# A minibinder for a Carboxydocella sporulation and spore germination protein

Target sequence: MSRFWQWTAIIAALVLLGGCLGRPQAGSPPAAPPNTVTREITLYFADIQAEKVTPERRQVQVEPDQALVPVIVQELINGPRVKGHFPTIPPGTRLLDWKLEKGLLTLNFSREIQVNHPGGTAGEAMTIYSLVTSLTELPEVREVQFLVEGEKNEAIWGHADTTRPFKRNPDMIDKP

Starting binder: EEKTEEIKEFIKKEYEKLKKKSNGNFDKYKKNFEKILEKIKKKYGDYLDEYSMQYYAFMLMVQMRDKGNPLLKE

Structure prediction before any mutation:
């Protein structure tokens, strides 16, 4: 049980010197970004009325050939940053796996996407179309299939038939 | 954690109290959301992250207002 109190104090002092952290990642940066590029993605969150999903543009740092599907899903899980946009993904949800084949994107979520969802048709629509609309911004994604813990479910959230994939629905999108 | 279920039940109870007062008035729902969020923050702000507070306050408010979304197909 060695103690790092002296080392912890040194690390804390470096953090207090913020500007040094901005420059002197010169030794051992914990997250050295390699050749990252800035990509703009469009995410869709609920508005306060929960009748439509509304766009929120976001810049992300990714490697040049990084797949955007898991990035988009993680940003939706992280939630909105714009006032008046509301979260749509149940807390604790994780993307376990995904596969894109011939325009069909299959998403395999942890159980929390179902069990932590309070239900209701408007809330269900916000969860579905937040994901589908955000992911179909990618031209290679035409429709989205949901799995929970590797399996299809007849009605993950109680109303919509989730054994079948969902397509982008312009009627669910808030248009200016 | 065990607090998550307690918090969901607290939120549901608060919205059940306001259910009759809302009677389909969306402006009343908006004010109720802000009031519920403040109650959650006062009671559970040391235990619940901000994302979870906003998610449950919002989604449970929507559930209490919900009259069916005709754009969802069964």
């Amino acid at each position: 049980m060695s103690r790092f109190w002296q080392w912890t104090a040194i690390i804390a002092a470096l953090v207090l010197l913020g500007g040094c952290l901005g420059r002197p990642q010169a030794g051992s940066p914990p997250a050295a970004p390699p050749n990252t590029v800035t990509r703009e993605i469009t995410l869709y969150f609920a508005d306060i009325q929960a009748e439509k999903v509304t766009p929120e543009r976001r810049q992300v740092q990714v490697e040049p050939d990084q797949a955007l599907v898991p990035v988009i899903v993680q940003e939706l899980i992280n939630g909105p940053r714009v006032k008046g946009h509301f979260p749509t993904i149940p807390p604790g949800t994780r993307l376990l796996d995904w596969k894109l084949e011939k325009g069909l994107l299959t998403l395999n979520f942890s159980r929390e996407i179902q069990v932590n969802h309070p239900g209701g048709t408007a809330g269900e629509a916000m969860t579905i179309y937040s994901l589908v609309t955000s992911l179909t911004e990618l031209p290679e994604v035409r429709e989205v299939q949901f799995l929970v813990e590797g399996e299809k479910n007849e009605a993950i959230w109680g109303h919509a038939d989730t054994t079948r994939p969902f397509k982008r629905n312009p009627d669910m999108i808030d248009k200016p | 954690e065990e607090k998550t279920e307690e918090i969901k039940e607290f939120i549901k109870k608060e919205y059940e109290k306001l259910k009759k007062k809302s009677n389909g008035n969306f402006d009343k729902y908006k004010k109720n959301f802000e009031k519920i969020l403040e109650k959650i923050k006062k009671k559970y702000g040391d235990y619940l992250d901000e994302y979870s507070m906003q998610y449950y306050a919002f989604m449970l408010m929507v559930q209490m207002r919900d009259k069916g979304n005709p754009l969802l197909k069964e």

All structures and outcomes here are computed by a predictive model, not measured, and real binding may differ.

## Helix 3 and the target's glycine-rich loop

The first mutant carries Q54E and Q63Y, both in the binder's helix 3, and computed binding goes up. Binder Gln63 hydrogen-bonds to the backbone of target Pro118; tyrosine gives up that bond and lies against target Gly119 and Gly120. Glycines leave the backbone exposed, which plausibly suits a flat ring. Binder Glu54 also sits more closely against target Pro87, so either substitution could be responsible. This mutant becomes the incumbent.

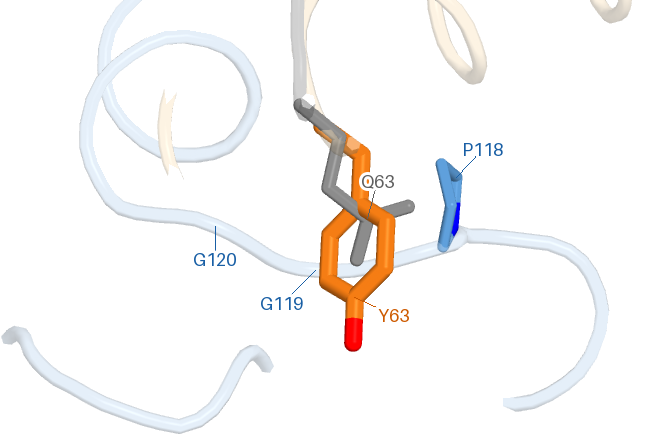
Q63Y beside target Pro118, Gly119 and Gly120, with the old side chain gray, the new one orange and target residues blue. Dashes in these pictures mark polar contacts in a single prediction; the text follows the consensus of the predictions, so the two can differ.

With Y29L and Y63T, the binder comes out behind in the prediction. Leucine in helix 2 loses the tyrosine's contact with target Ile48, threonine only grazes target Gly119, and the binder shifts. Both replacements may be too short.

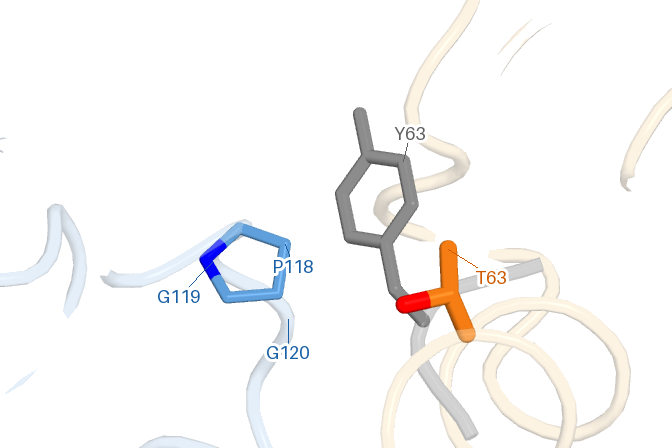
Y63T with target Pro118, Gly119 and Gly120.

Pairing F58V with Y63F is predicted to be severely damaging. Binder Phe58, in helix 3, normally covers target Ala46, Asp47, Ile48, Ala50 and Phe86. This mutant has no reliable placement, so we cannot separate the loss of that ring from the loss of the Tyr63 hydroxyl.

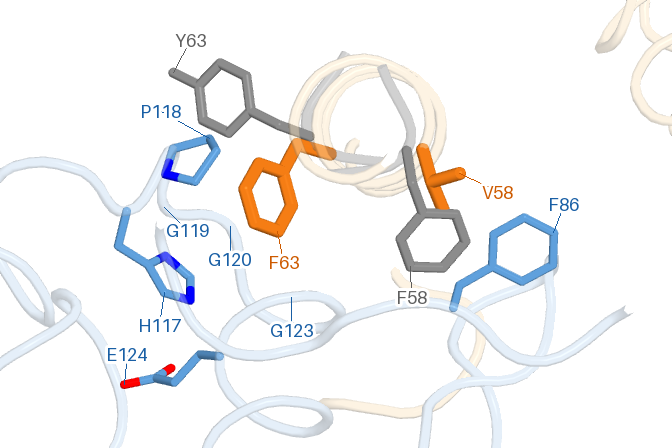
F58V and Y63F with target Phe86 and the stretch from His117 to Gly120.

For F58A with Y63H, computed binding drops sharply. Histidine still meets the target's glycines and hydrogen-bonds to the Gly119 backbone, but alanine retains only target Phe86. The binder shifts, and its Phe26 and Lys30 leave target Ile48, suggesting that the missing bulk unsettles neighboring contacts.

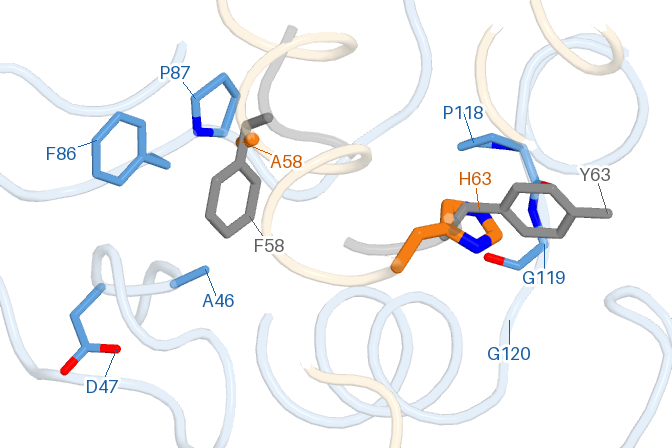
F58A and Y63H with target Ala46, Asp47, Phe86 and Pro118 to Gly120.

## The target's prolines

Y29D and Y55L together are predicted to weaken binding greatly. In the incumbent, binder Tyr55 spreads across target Pro87 through Pro91 and reaches Pro118, and aromatic rings generally stack well on prolines. Leucine lacks that flat face, while aspartate puts a charge where binder Tyr29 met the nonpolar target Ile48. Either could hurt, but the model finds no dependable arrangement to inspect.

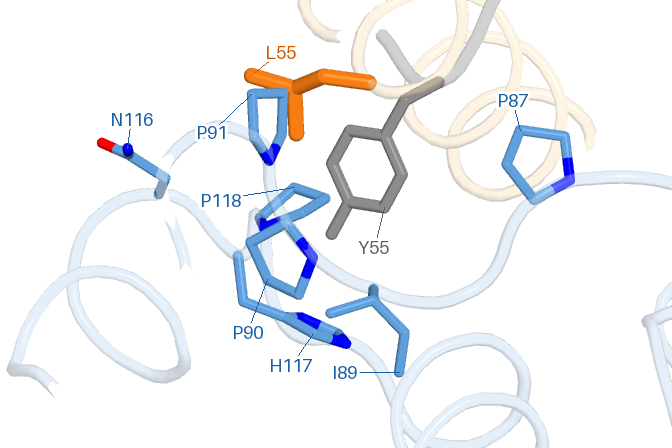
Y55L, overlaid on the incumbent's pose, with target Pro87, Pro90, Pro91 and Pro118.

## The backbone at target Thr121 and Ala122

The mutant combining F33L, V62A and D66E falls behind in the prediction. Binder Asp66 hydrogen-bonds to the backbone of target Ala122, and the longer glutamate adds bonds to target Thr121. However, binder Leu33 loses target Phe86, and binder Ala62 loses target Ala122 and only brushes Ala50. The lost packing may outweigh the new bonds.

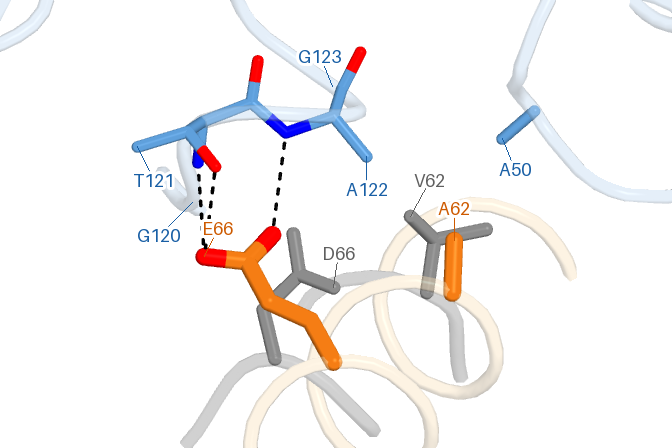
D66E and V62A with target Ala50, Gly120, Thr121 and Ala122.

When S52T, M53I and D66E come together, computed binding rises substantially. Binder Glu66 bonds to the backbone of target Thr121 and Ala122 and to the Thr121 side chain, and rests against Gly120. An extra carbon plausibly brings its carboxylate within reach of these donors. Binder Thr52 keeps serine's contact with target Pro91, Ile53 makes no lasting contact, and Tyr55 gains a bond to the backbone of target Asn116. Glutamate offers the most visible explanation, though its share is not isolated. All three substitutions pass into the new incumbent.

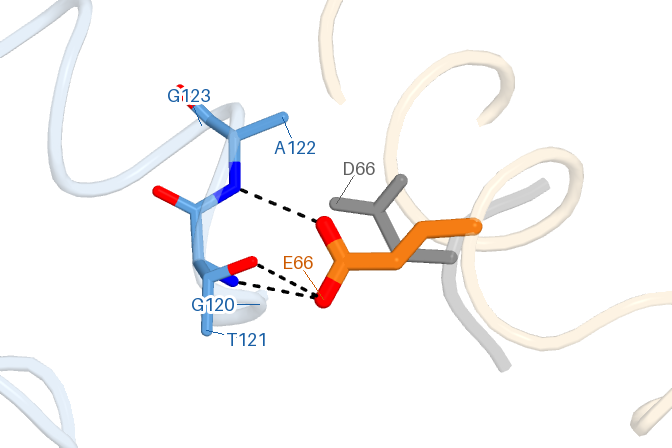
D66E with target Gly120, Thr121, Ala122 and Gly123.

## The patch around target Ile48 and Phe86

In helix 2, F26R with F33L is predicted to weaken binding. Arginine forms a salt bridge with target Glu51 but gives up phenylalanine's contact with target Ile48, while binder Leu33 no longer reaches target Phe86. An exposed charge pair may be poor compensation for nonpolar packing.

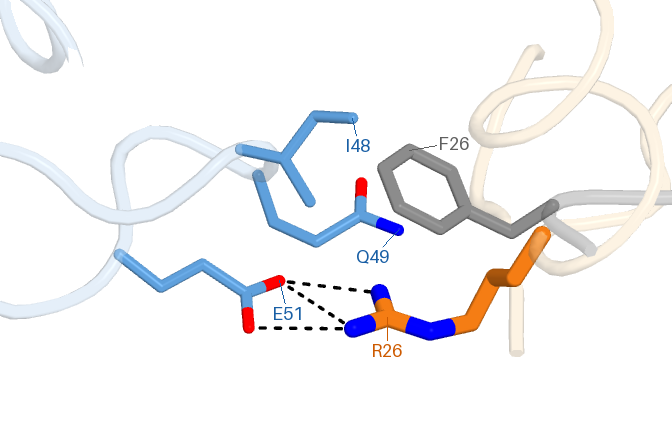
F26R with target Ile48, Gln49 and Glu51.

Computed binding also goes down with K41L, F58V and V62A. Binder position 41 stays off the interface. Val58 keeps only target Phe86, and Ala62 merely skims the target alanines that valine covered, so helix 3 probably fits less snugly.

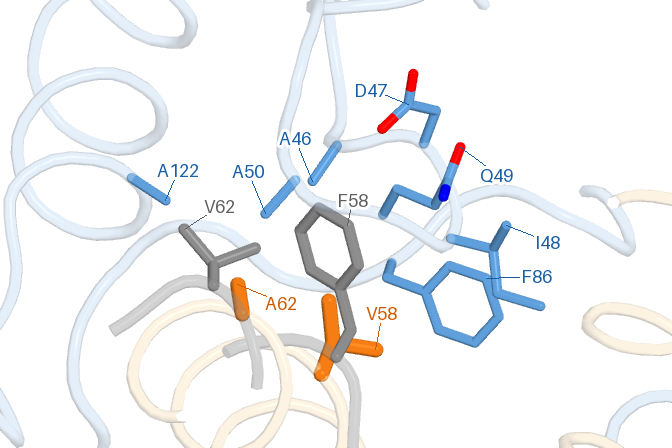
F58V and V62A with target Ala46 to Ala50, Phe86 and Ala122.

The combination of I7L, F58V and E74N is predicted to be tolerated, roughly matching the incumbent without replacing it. Binder positions 7 and 74 make no persistent target contact. Val58 again keeps only target Phe86, which binder Leu37 and Glu54 now also touch. Repacking might compensate, but the contacts do not fully explain the tie.

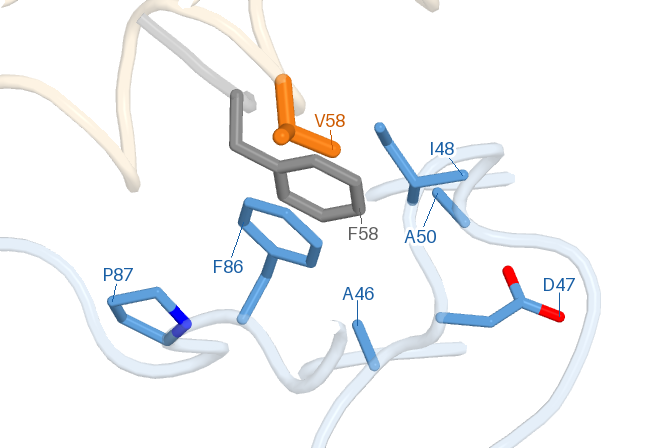
F58V with target Ala46, Asp47, Ile48, Ala50 and Phe86.

F33L, L72F and E74N leave the binder far behind in the prediction. Binder Leu33 keeps both target Ile48 and Phe86, Phe72 in the tail gains target Gln49, and Asn74 stays clear. Binder Glu54 loses target Pro87 and Tyr55 loses its bond to target Asn116, but these changes hardly account for so large a fall.

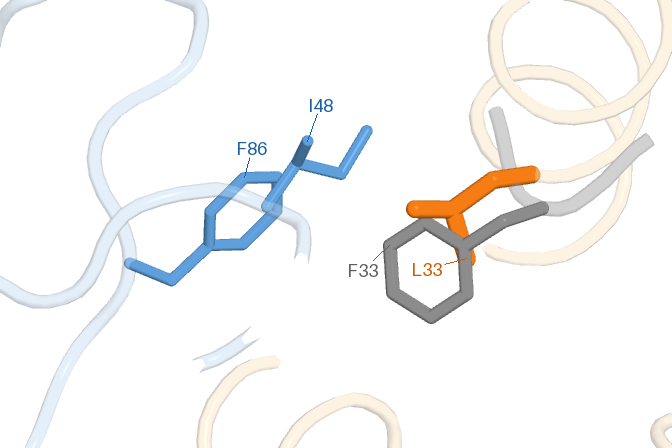
F33L with target Ile48 and Phe86.

Putting F58V with R65K lowers computed binding. Valine again covers less of the patch, and lysine loses the hydrogen bond from binder Arg65 to the backbone of target Gln49. Arginine's longer reach and branched tip may suit that backbone better.

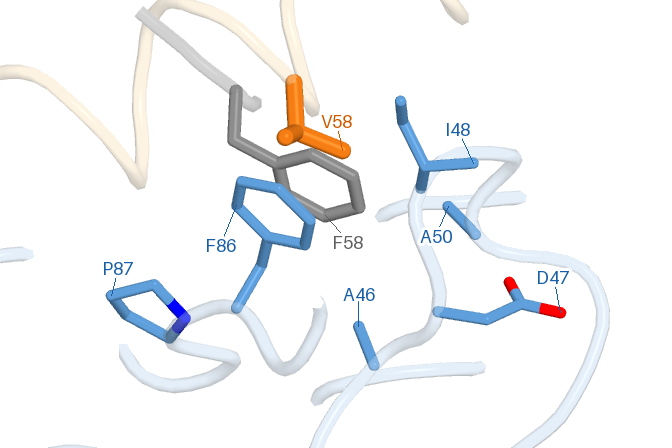
F58V with target Ala46, Asp47, Ile48, Phe86 and Pro87.

## Across the faces of helices 2 and 3

A mutant bearing T52P, F58H and Y63W is predicted to be highly damaging to binding. Proline could disturb helix 3 near target Pro91, histidine is more polar than the ring it replaces, and tryptophan may crowd the target's glycines. These remain guesses, since its position on the target is uncertain.

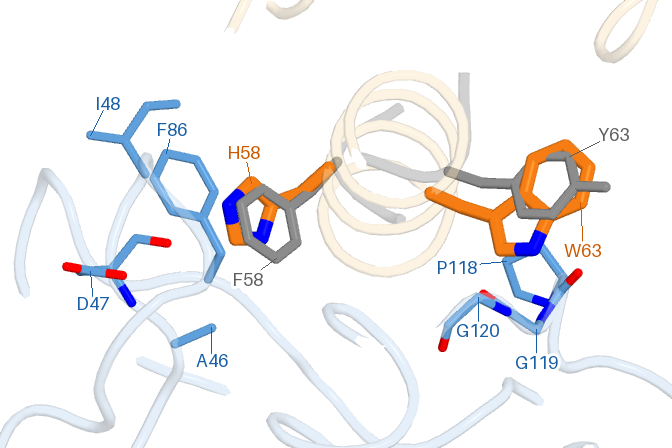
F58H and Y63W, overlaid on the incumbent's pose, with target Ile48, Phe86 and Pro118 to Gly120.

With F33Y, E54K and R65L, computed binding plunges. Binder Tyr33 keeps target Phe86 but loses Ile48, and Lys54 reverses a charge and scarcely meets target Pro87. Leucine's side chain cannot replace arginine's bond to target Gln49. Several losses probably add up.

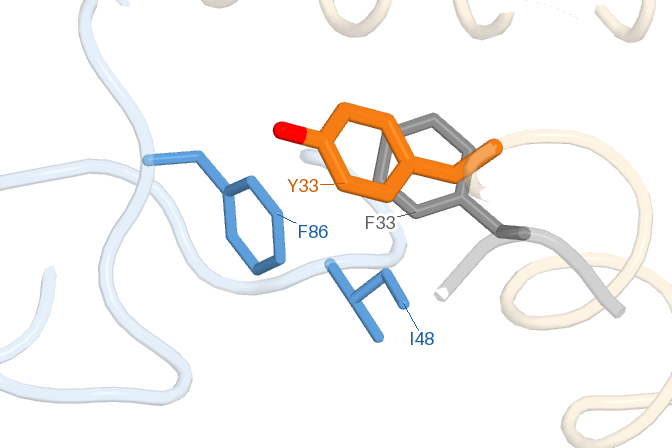
F33Y with target Ile48 and Phe86.

The trio F26E, L60E and Y63S comes out well behind in the prediction. Binder Glu26 hydrogen-bonds to target Gln49 but leaves Ile48, Glu60 sets a charge against target Pro118, and Ser63 makes only glancing contact with the target's glycine-rich loop. These surfaces seem to prefer broad, less polar partners.

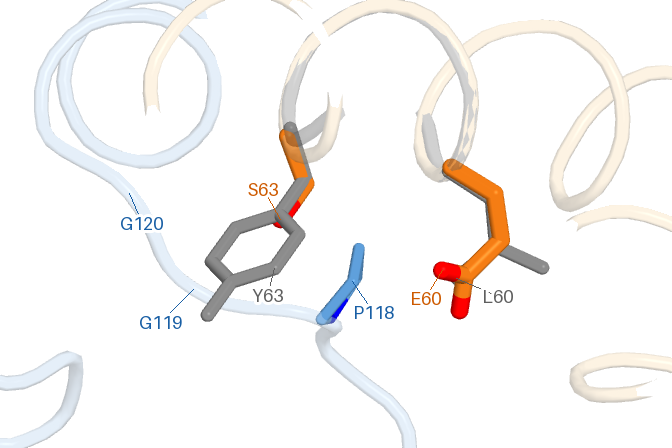
Y63S and L60E with target Pro118, Gly119 and Gly120.

Combining F33L and F58V is predicted to weaken binding. Binder Leu33 keeps only target Ile48, Val58 keeps target Ile48 and Phe86, and binder Phe26 and Lys30 lose their hold on target Ile48. Binder Leu37 and Glu54 again reach target Phe86, apparently not enough to replace two rings.

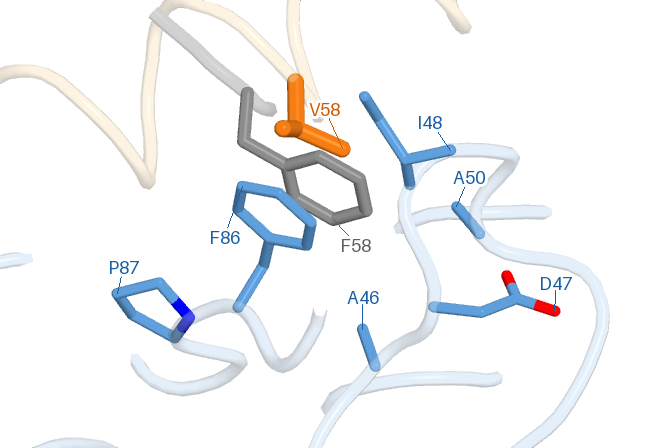
F58V with target Ala46, Asp47, Ile48, Ala50 and Phe86.

For F33L with E66L, computed binding goes down steeply. Binder Leu33 has no stable target contact, and Leu66 forfeits all of glutamate's hydrogen bonds to target Thr121 and Ala122. A nonpolar side chain probably leaves those donors poorly satisfied, though both substitutions may contribute.

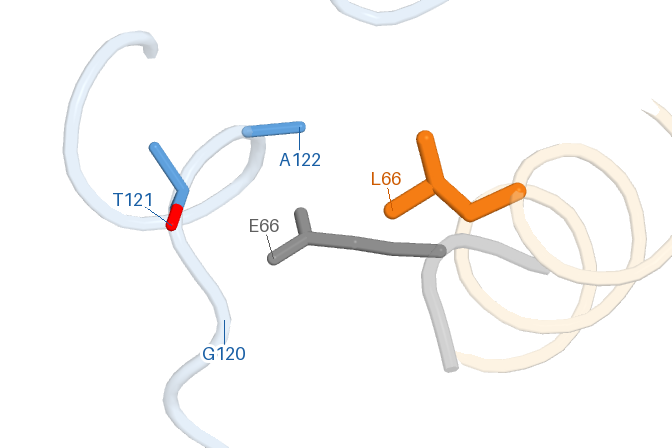
E66L with target Gly120, Thr121 and Ala122.

## What this target wants

The best design carries S52T, M53I, Q54E, Q63Y and D66E. It comes out far ahead of the start in the prediction, with a confidently modelled interface.

Final binder: EEKTEEIKEFIKKEYEKLKKKSNGNFDKYKKNFEKILEKIKKKYGDYLDEYTIEYYAFMLMVYMREKGNPLLKE

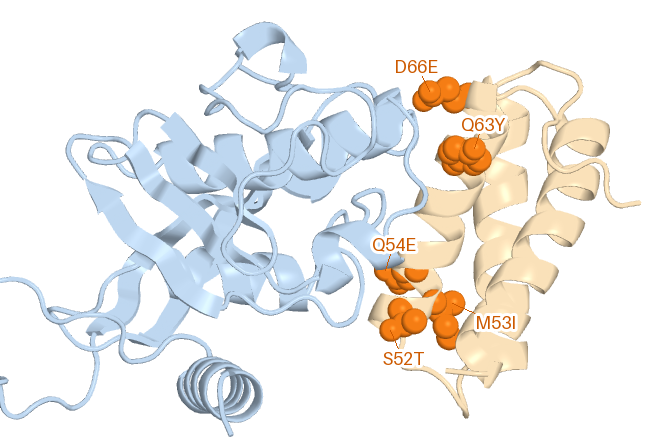
The final complex, with the target pale blue, the binder pale orange and side chains that differ from the start as orange spheres.

The predictions favor a helix 3 rich in aromatic rings: binder Tyr51 and Tyr55 against the target's prolines, Phe58 over target Ile48 and Phe86, and Tyr63 along target Gly119 and Gly120. Binder Phe26 and Phe33 extend this packing from helix 2, while nonpolar Met59, Leu60 and Val62 fill the spaces between. Polar side chains are favored where the target offers backbone partners, with binder Glu66 at target Thr121 and Ala122, and Arg65 at target Gln49.

The predictions argue against shrinking several packing residues at once, placing charges on the nonpolar patches, or removing those hydrogen bonds. Valine at binder position 58 is tolerated in one combination, but never comes out ahead. Because every mutant changes several residues, and Tyr51 and Met59 are never varied, these preferences are inferences about the interface as a whole.